# Tuning a nanobody against a phage tail assembly protein

The target is a phage tail assembly protein from Gammaproteobacteria.

Target sequence: MTQATQDTSEPTLPKWLKLVDESVTVTLKYPTLISGVLTDSLTMRAPSLKDWRASKIAGNGDYEKQELSLFGSLTGLSEVELLTLKFKDYQRLTAGYFRLVEEDDV

Starting nanobody, numbered sequentially along the chain: AVQLQASGGGFVQPGGSLRLSCAASGFPVKPFKMGWFRQAPGKEREFVSYIDSSGGSTYYEDSVKGRFTISRDNSKNTVYLQMNSLRAEDTATYYCAASLSVFGFRDSKGYLYWGQGTQVTVSS

The predicted pose of the binder on its target:
Amino acid sequence: MTQATQDTSEPTLPKWLKLVDESVTVTLKYPTLISGVLTDSLTMRAPSLKDWRASKIAGNGDYEKQELSLFGSLTGLSEVELLTLKFKDYQRLTAGYFRLVEEDDV
Amino acid sequence: AVQLQASGGGFVQPGGSLRLSCAASGFPVKPFKMGWFRQAPGKEREFVSYIDSSGGSTYYEDSVKGRFTISRDNSKNTVYLQMNSLRAEDTATYYCAASLSVFGFRDSKGYLYWGQGTQVTVSS
């Protein structure tokens, strides 16, 4: 965890995405009431193989259902709560997901 | 009213280059994952290339890797496929497509919106 790699290059992450430990925190463009609490950020944990397999079963061949099931598990939100997000903010979650699962360069 | 228009196809000799464009109207492309697919006559539509919404992740079918480059210009609401070192087997109708999901990007069933294709013909 040295600062040298961060200081010498431009940021590789958007300002609304923070990667820490095996999770990502996404700043919402449009703060949203989630279970009565005004929420301006969401945290998504890295998926395990078990998480992925459970989402595949829940999706049952429907990729959008699979994604909502998985993202709900990783953020702690219900599918109904995810569906209340503005579309821009949902796309911020998908960008965060890629940063958690993207393969590193060798 | 989501519309995608693929263009830039044509006739080219083996070894030549073409640049395909996929222009969106009625919606911004920025939030979408975009893919290129191709279909030769009598064949199933096959995956060519994919780019995520940020442009940070790209994927290519093995047969085009190193020859084709996908890119996006969100300010022009357009996605591109630069095709170099073209071969006869690249002859096909090329389609662009948009998806909201991060899953199934190699599967045509993972895409909700499709453009009309543009023909690429590579022959001597």

All structures and binding effects here are model predictions, so experiments might show something different.

## Trial 1: F32Y/V102F

Would the F32Y/V102F variant outcompete the starting nanobody for the target?

Prediction: No, plausibly it would lose, so the start remains the working design.

Binder Phe32 in CDR1 has no steady target contact. Val102 in CDR3 nestles against target Thr94, Tyr97 and Phe98 while its backbone hydrogen-bonds to Glu67. The variant has no reliable modelled pose. A phenyl ring may be too bulky for valine's place, though neither mutation is tested alone.

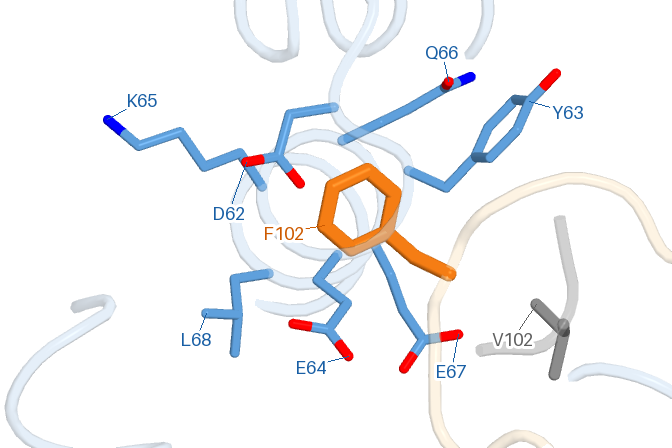
V102F overlaid on the earlier pose, with the old side chain gray, the new one orange and target residues Asp62 through Leu68 blue. Here and below, any dashes link polar atoms that lie close in one sampled model; the description keeps to bonds found in a majority of the models.

## Trial 2: D107E

Which direction does the affinity for the target move with D107E?

Prediction: Downward.

Binder Asp107 in CDR3 rests against target Tyr63 and hydrogen-bonds to it. Glutamate keeps the charge, yet the complex can no longer be modelled with confidence. Its extra methylene may push the carboxylate past the position that suits this bond. Asp107 stays.

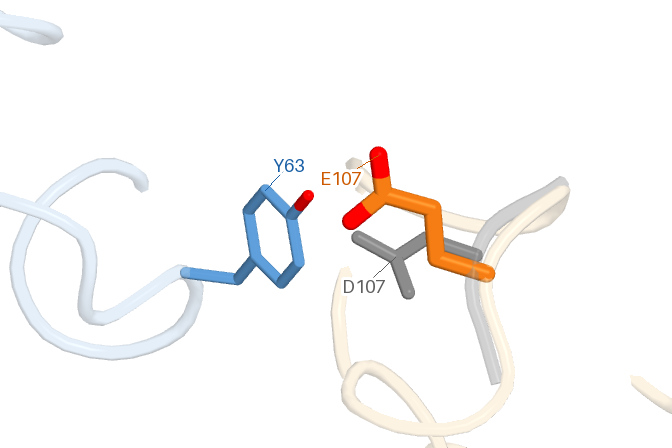
D107E overlaid on the earlier pose, beside target Tyr63.

## Trial 3: Y50D/F103S

In terms of binding, is Y50D/F103S an improvement or a regression over the working design?

Prediction: A regression, and the pair is dropped.

Binder Tyr50 in CDR2 lies against target Phe98, while Phe103 in CDR3 covers a helical patch formed by target Tyr63, Gln66, Glu67, Leu70 and Tyr97. With both rings replaced by small polar groups, no convincing pose emerges. Lost hydrophobic packing is a likely cause, but each mutation's share is unknown.

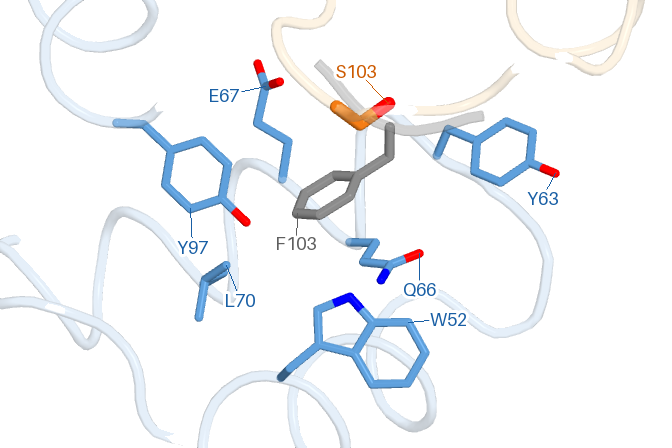
F103S overlaid on the earlier pose, among target Trp52, Tyr63, Gln66, Glu67, Leu70 and Tyr97.

## Trial 4: S101T/D107S

How does S101T/D107S affect this binder?

Prediction: It probably underperforms the working design, which stands.

Both CDR3 residues supply hydrogen bonds: Ser101 to target Glu67, and Asp107 to target Tyr63. Threonine retains a hydroxyl at 101, whereas serine at 107 loses both reach and charge. That could weaken the link to Tyr63, but the variant's placement is uncertain and the two effects cannot be separated.

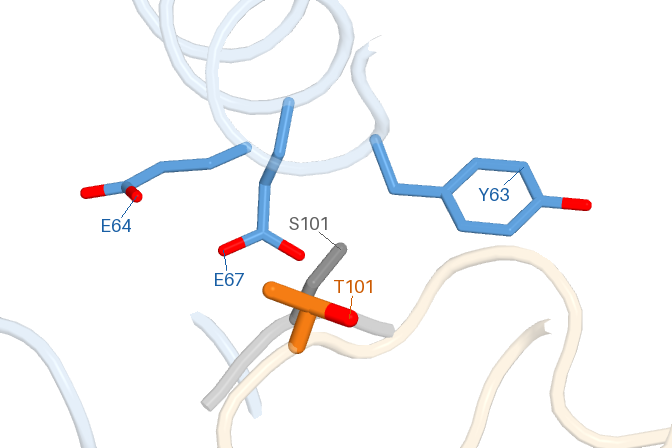
S101T beside target Tyr63, Glu64 and Glu67.

## Trial 5: Y50Q/L112Y

Would the Y50Q/L112Y variant outcompete the working design?

Prediction: No, it would plausibly fall behind, and neither mutation is kept.

Glutamine removes the ring that binder Tyr50 sets against target Phe98. Tyrosine adds bulk at CDR3 position 112, where leucine has no lasting contact with the target. The variant yields no dependable pose, so the contacts cannot tell us which change does the harm.

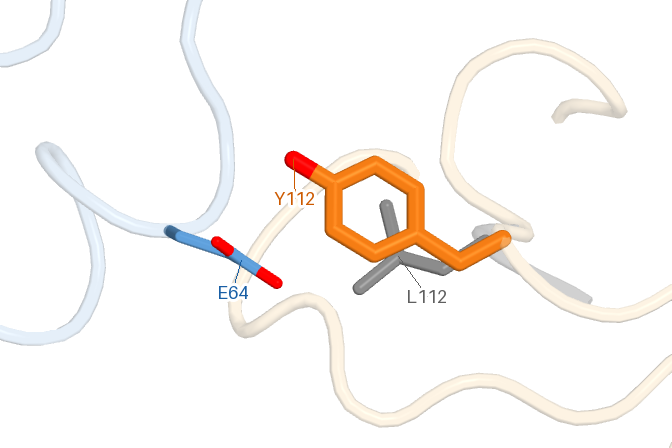
L112Y overlaid on the earlier pose, near target Glu64.

## Trial 6: V102P/D107S

Which way does affinity move with V102P/D107S?

Prediction: Downward, leaving the working design unchanged.

Binder Val102 uses its backbone to hydrogen-bond to target Glu67. Proline has no amide hydrogen to donate and also restricts the loop's shape. Meanwhile, serine replaces the aspartate that holds target Tyr63. Either change could loosen CDR3, although there is no trustworthy pose to confirm it.

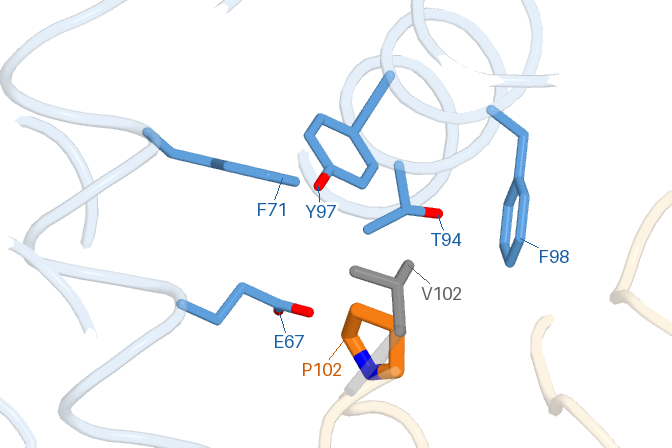
V102P overlaid on the earlier pose, among target Glu67, Phe71, Thr94, Tyr97 and Phe98.

## Trial 7: G56Y/S101D

For binding, is G56Y/S101D an improvement or a regression?

Prediction: A regression, so both mutations are discarded.

Binder Ser101 hydrogen-bonds to target Glu67, and aspartate there would bring two negative charges together. Gly56 in CDR2 makes no steady contact, but replacing a glycine can strain a turn. Both explanations remain tentative because the variant cannot be placed reliably on the target.

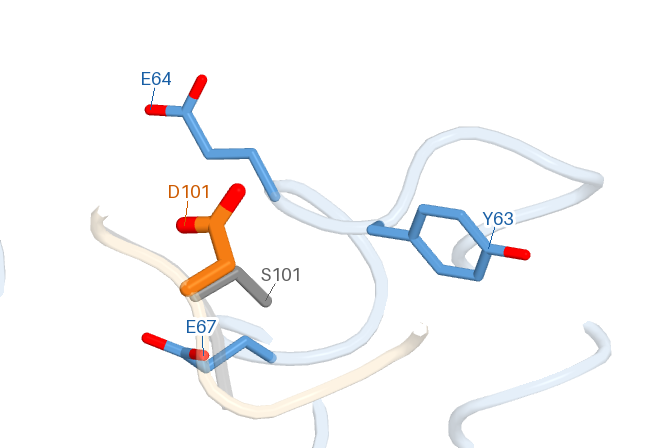
S101D beside target Tyr63, Glu64 and Glu67.

## Trial 8: D107I

How does the D107I variant compare with the working design?

Prediction: It probably underperforms, and Asp107 stays.

Isoleucine's side chain cannot reproduce the hydrogen bond from binder Asp107 to target Tyr63, and no clear binding pose results. Together with D107E, this suggests that the position needs both polarity and the particular reach of aspartate.

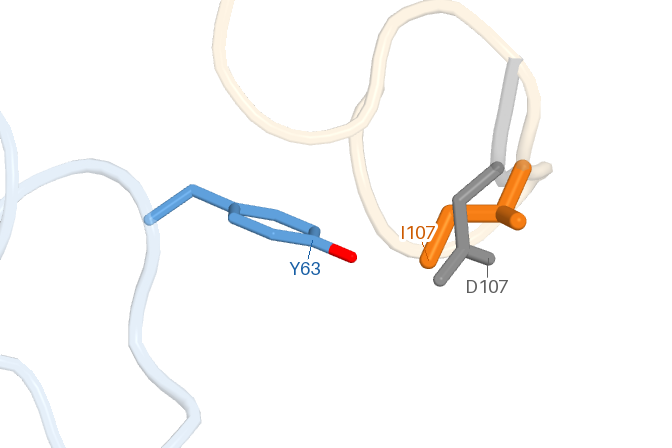
D107I overlaid on the earlier pose, beside target Tyr63.

## Trial 9: Y50N/G110A

Would the Y50N/G110A variant outcompete the working design?

Prediction: Plausibly not; they look evenly matched, and the working design is retained.

Binder Asn50 gives up tyrosine's contact with target Phe98. In CDR3, Ala110 presses on target Tyr63, which glycine only grazes. The pose also shifts: binder Val102 gains target Phe71, Ser101 loses its bond to target Glu67, and Phe103 leaves target Tyr97. The gains and losses appear to cancel.

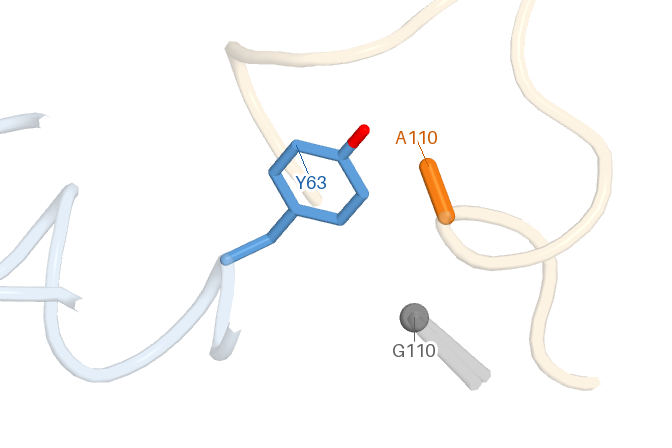
G110A beside target Tyr63.

## Trial 10: Y50F/D52R

Where does affinity move with Y50F/D52R?

Prediction: Nowhere much; it stays put, and the pair is not adopted.

In CDR2, Arg52 keeps aspartate's contact with target Phe98 and adds a salt bridge to target Glu102, but also approaches the like charge of target Arg99. Binder Phe50 lacks tyrosine's contact with Phe98. As the pose shifts, binder Val102 gains target Phe71, while binder Pro31 and Phe103 lose target Phe87 and Tyr97, respectively. These costs may offset the salt bridge.

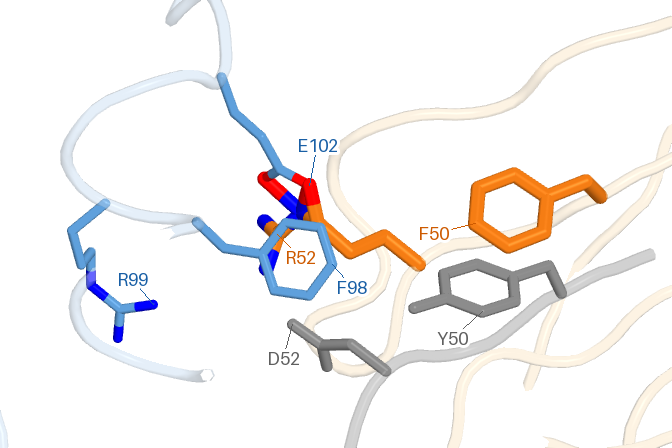
Y50F/D52R near target Phe98, Arg99 and Glu102.

## Trial 11: K33Y

In terms of binding, is K33Y an improvement or a regression?

Prediction: A regression, so Lys33 remains.

Binder Lys33 in CDR1 lies against Thr94 on a target helix. With tyrosine, the model finds no convincing arrangement. A slender, flexible lysine may fit a space that cannot accommodate a rigid ring, and the lost charge could matter too.

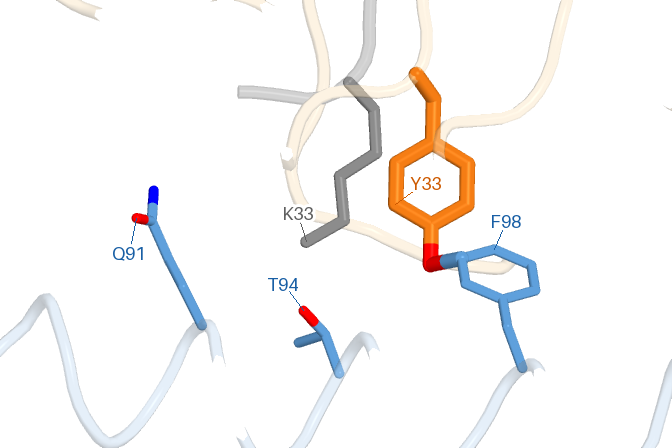
K33Y near target Gln91, Thr94 and Phe98.

## Trial 12: F103L

How does F103L affect this binder?

Prediction: It probably outperforms the working design by a large margin, and takes its place.

Like phenylalanine, binder Leu103 contacts target Gln66, Glu67, Leu70 and Tyr97. It trades target Tyr63 for Trp52 and adds a backbone hydrogen bond to Glu67, while binder Ser101 loses its own bond to that glutamate.

The effects spread beyond CDR3. The backbones of binder Pro31 and Gly56 gain hydrogen bonds to target Gln91 and Arg99, respectively, and binder Ser57 meets target Phe98. Leucine is smaller but still hydrophobic, so it may fill the patch while letting all three loops settle more snugly on the helices.

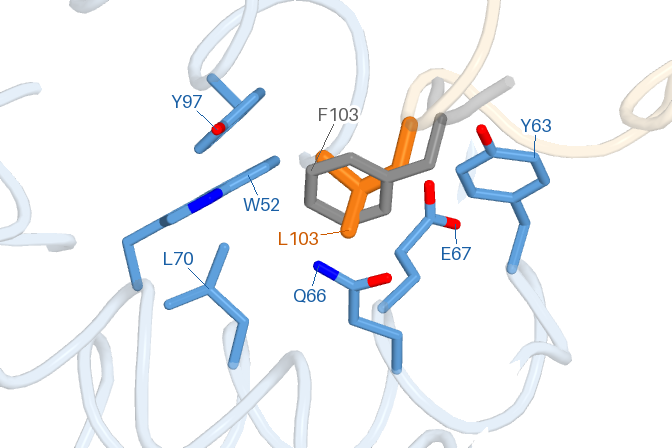
F103L among target Trp52, Tyr63, Gln66, Glu67, Leu70 and Tyr97.

## Trial 13: R106Y/D107F

Would the R106Y/D107F variant outcompete the working design, which now carries Leu103?

Prediction: No, plausibly it would lose by a wide margin, and it is set aside.

In CDR3, Arg106 forms a salt bridge with target Glu102, and Asp107 hydrogen-bonds to target Tyr63. Two uncharged rings cannot recreate that pair of interactions, and the variant has no credible pose. Lost polar contacts and added bulk probably both contribute.

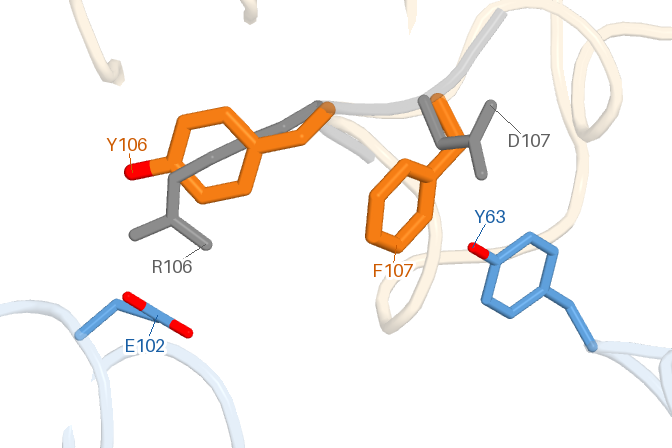
R106Y/D107F overlaid on the earlier pose, with target Tyr63 and Glu102.

## Trial 14: K109E/L112D

Which direction does affinity move with K109E/L112D?

Prediction: Downward, so neither mutation is carried forward.

These CDR3 positions sit at the interface's rim. Binder residue 109 only brushes target Tyr63, as either lysine or glutamate, and Asp112 loses leucine's faint contact with target Glu64. Such small contact changes hardly explain the result. One possibility is that the added negative charge is repelled by target Glu64 and Glu67.

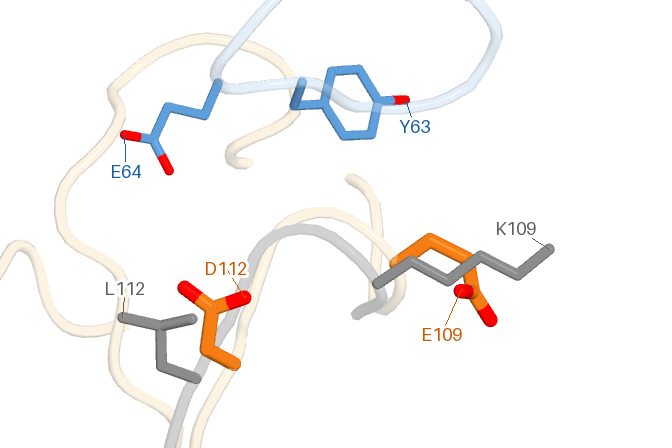
K109E/L112D near target Tyr63 and Glu64.

## Trial 15: S53N/S101T

For binding, is S53N/S101T an improvement or a regression?

Prediction: An improvement, and both mutations join the working design.

Binder Ser101 now only skims target Tyr63, Glu64 and Glu67; threonine, with its extra methyl, sits firmly against both glutamates. In CDR2, Asn53 exchanges serine's hydrogen bond to target Gln91 for packing on the same residue. Fuller packing may explain the gain, though neither mutation can take sole credit. S101T also appears in the losing pair of trial 4, so its partner mutation or the surrounding design seems to matter.

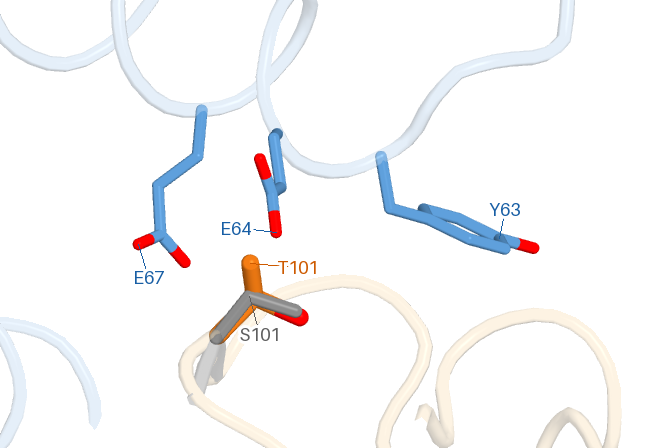
S101T beside target Tyr63, Glu64 and Glu67.

## Trial 16: G104E

How does the G104E variant compare with the working design?

Prediction: It probably underperforms, and Gly104 stays.

Binder Gly104 in CDR3 scarcely reaches target Tyr63, whereas glutamate lies against both Tyr63 and Trp52 of the target. More contact need not help. Sheltering a charge among aromatic rings may cost more than the packing returns, or the loop may need glycine's flexibility.

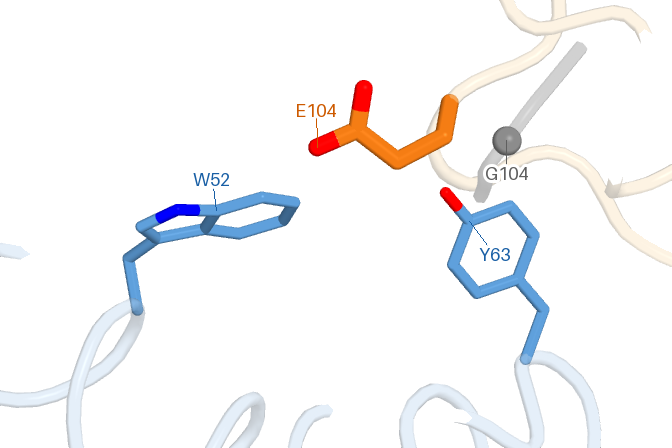
G104E beside target Trp52 and Tyr63.

## Trial 17: T58D

Would the T58D variant outcompete the working design?

Prediction: Plausibly not; they look evenly matched, so Thr58 is kept.

Binder position 58 in CDR2 makes only glancing contact with target Phe98 before and after the mutation. The new charge probably lies too far from the interface to matter much.

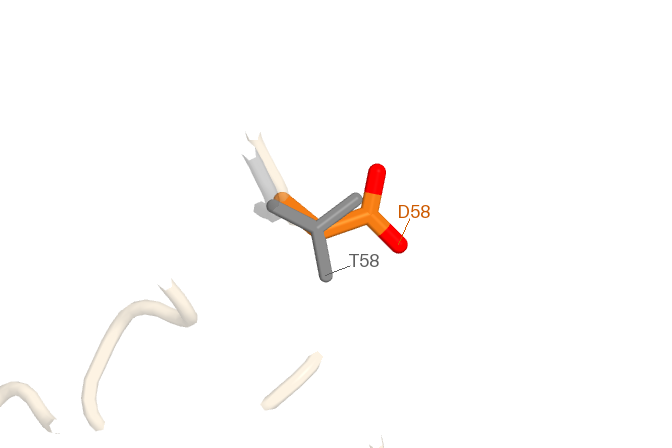
T58D, with no target residue close enough to be drawn.

## Trial 18: S54V

Which way does affinity move with S54V?

Prediction: Upward, and Val54 enters the working design.

Binder Ser54 in CDR2 has no consistent target partner. Valine reaches Trp16 in a target loop and Gln91 on a target helix. Nearby, the backbone of binder Gly55 gains a hydrogen bond to target Arg99, while binder Asn53 loses its packing on Gln91. A compact hydrophobic side chain against tryptophan plausibly extends the interface enough to outweigh that loss.

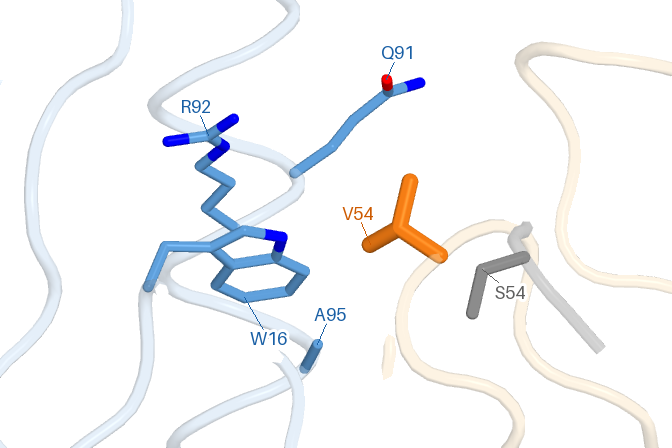
S54V among target Trp16, Gln91, Arg92 and Ala95.

## What the predictions favor

The best design overall carries S53N/S54V/S101T/F103L. It is predicted to bind far better than the start, with a confidently modelled interface.

Final sequence: AVQLQASGGGFVQPGGSLRLSCAASGFPVKPFKMGWFRQAPGKEREFVSYIDNVGGSTYYEDSVKGRFTISRDNSKNTVYLQMNSLRAEDTATYYCAASLTVLGFRDSKGYLYWGQGTQVTVSS

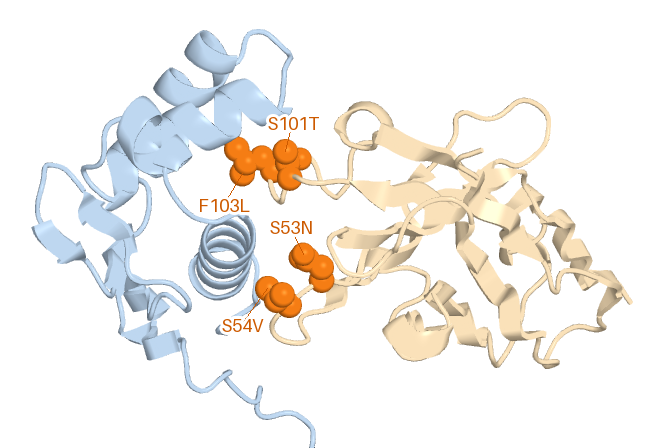
The whole final complex, with the target pale blue, the binder pale orange and the side chains of S53N/S54V/S101T/F103L as orange spheres.

The predictions favor compact hydrophobic side chains in the middle of CDR3. Binder Val102 fits against target Thr94, Tyr97 and Phe98, and Leu103 against target Gln66, Glu67, Leu70 and Tyr97. Both backbones hydrogen-bond to Glu67. Around this core, they favor Thr101 against target Glu64 and Glu67 (gained together with Asn53), glycine at 104, a positive Arg106 facing target Glu102, and a short, acidic Asp107 bonded to target Tyr63.

The other loops broaden the site. In CDR1, Pro31 meets target Phe87 and Gln91, and the flexible Lys33 bonds to target Thr94. In CDR2, a small hydrophobic Val54 reaches target Trp16, while Gly55 and Ser57 bond to target Arg99. Binder Tyr50, Tyr59 and Phe105 gather around target Phe98, although Tyr50 can be replaced in some pairings without a predicted loss.

The predictions argue against a ring at binder position 33, phenylalanine in place of Leu103, glutamate at 104 and replacing Asp107. With less certainty, because the mutations come in pairs, they also disfavor a ring or proline at 102, serine at 103, losing Arg106, and new acidic residues near target Glu64 and Glu67.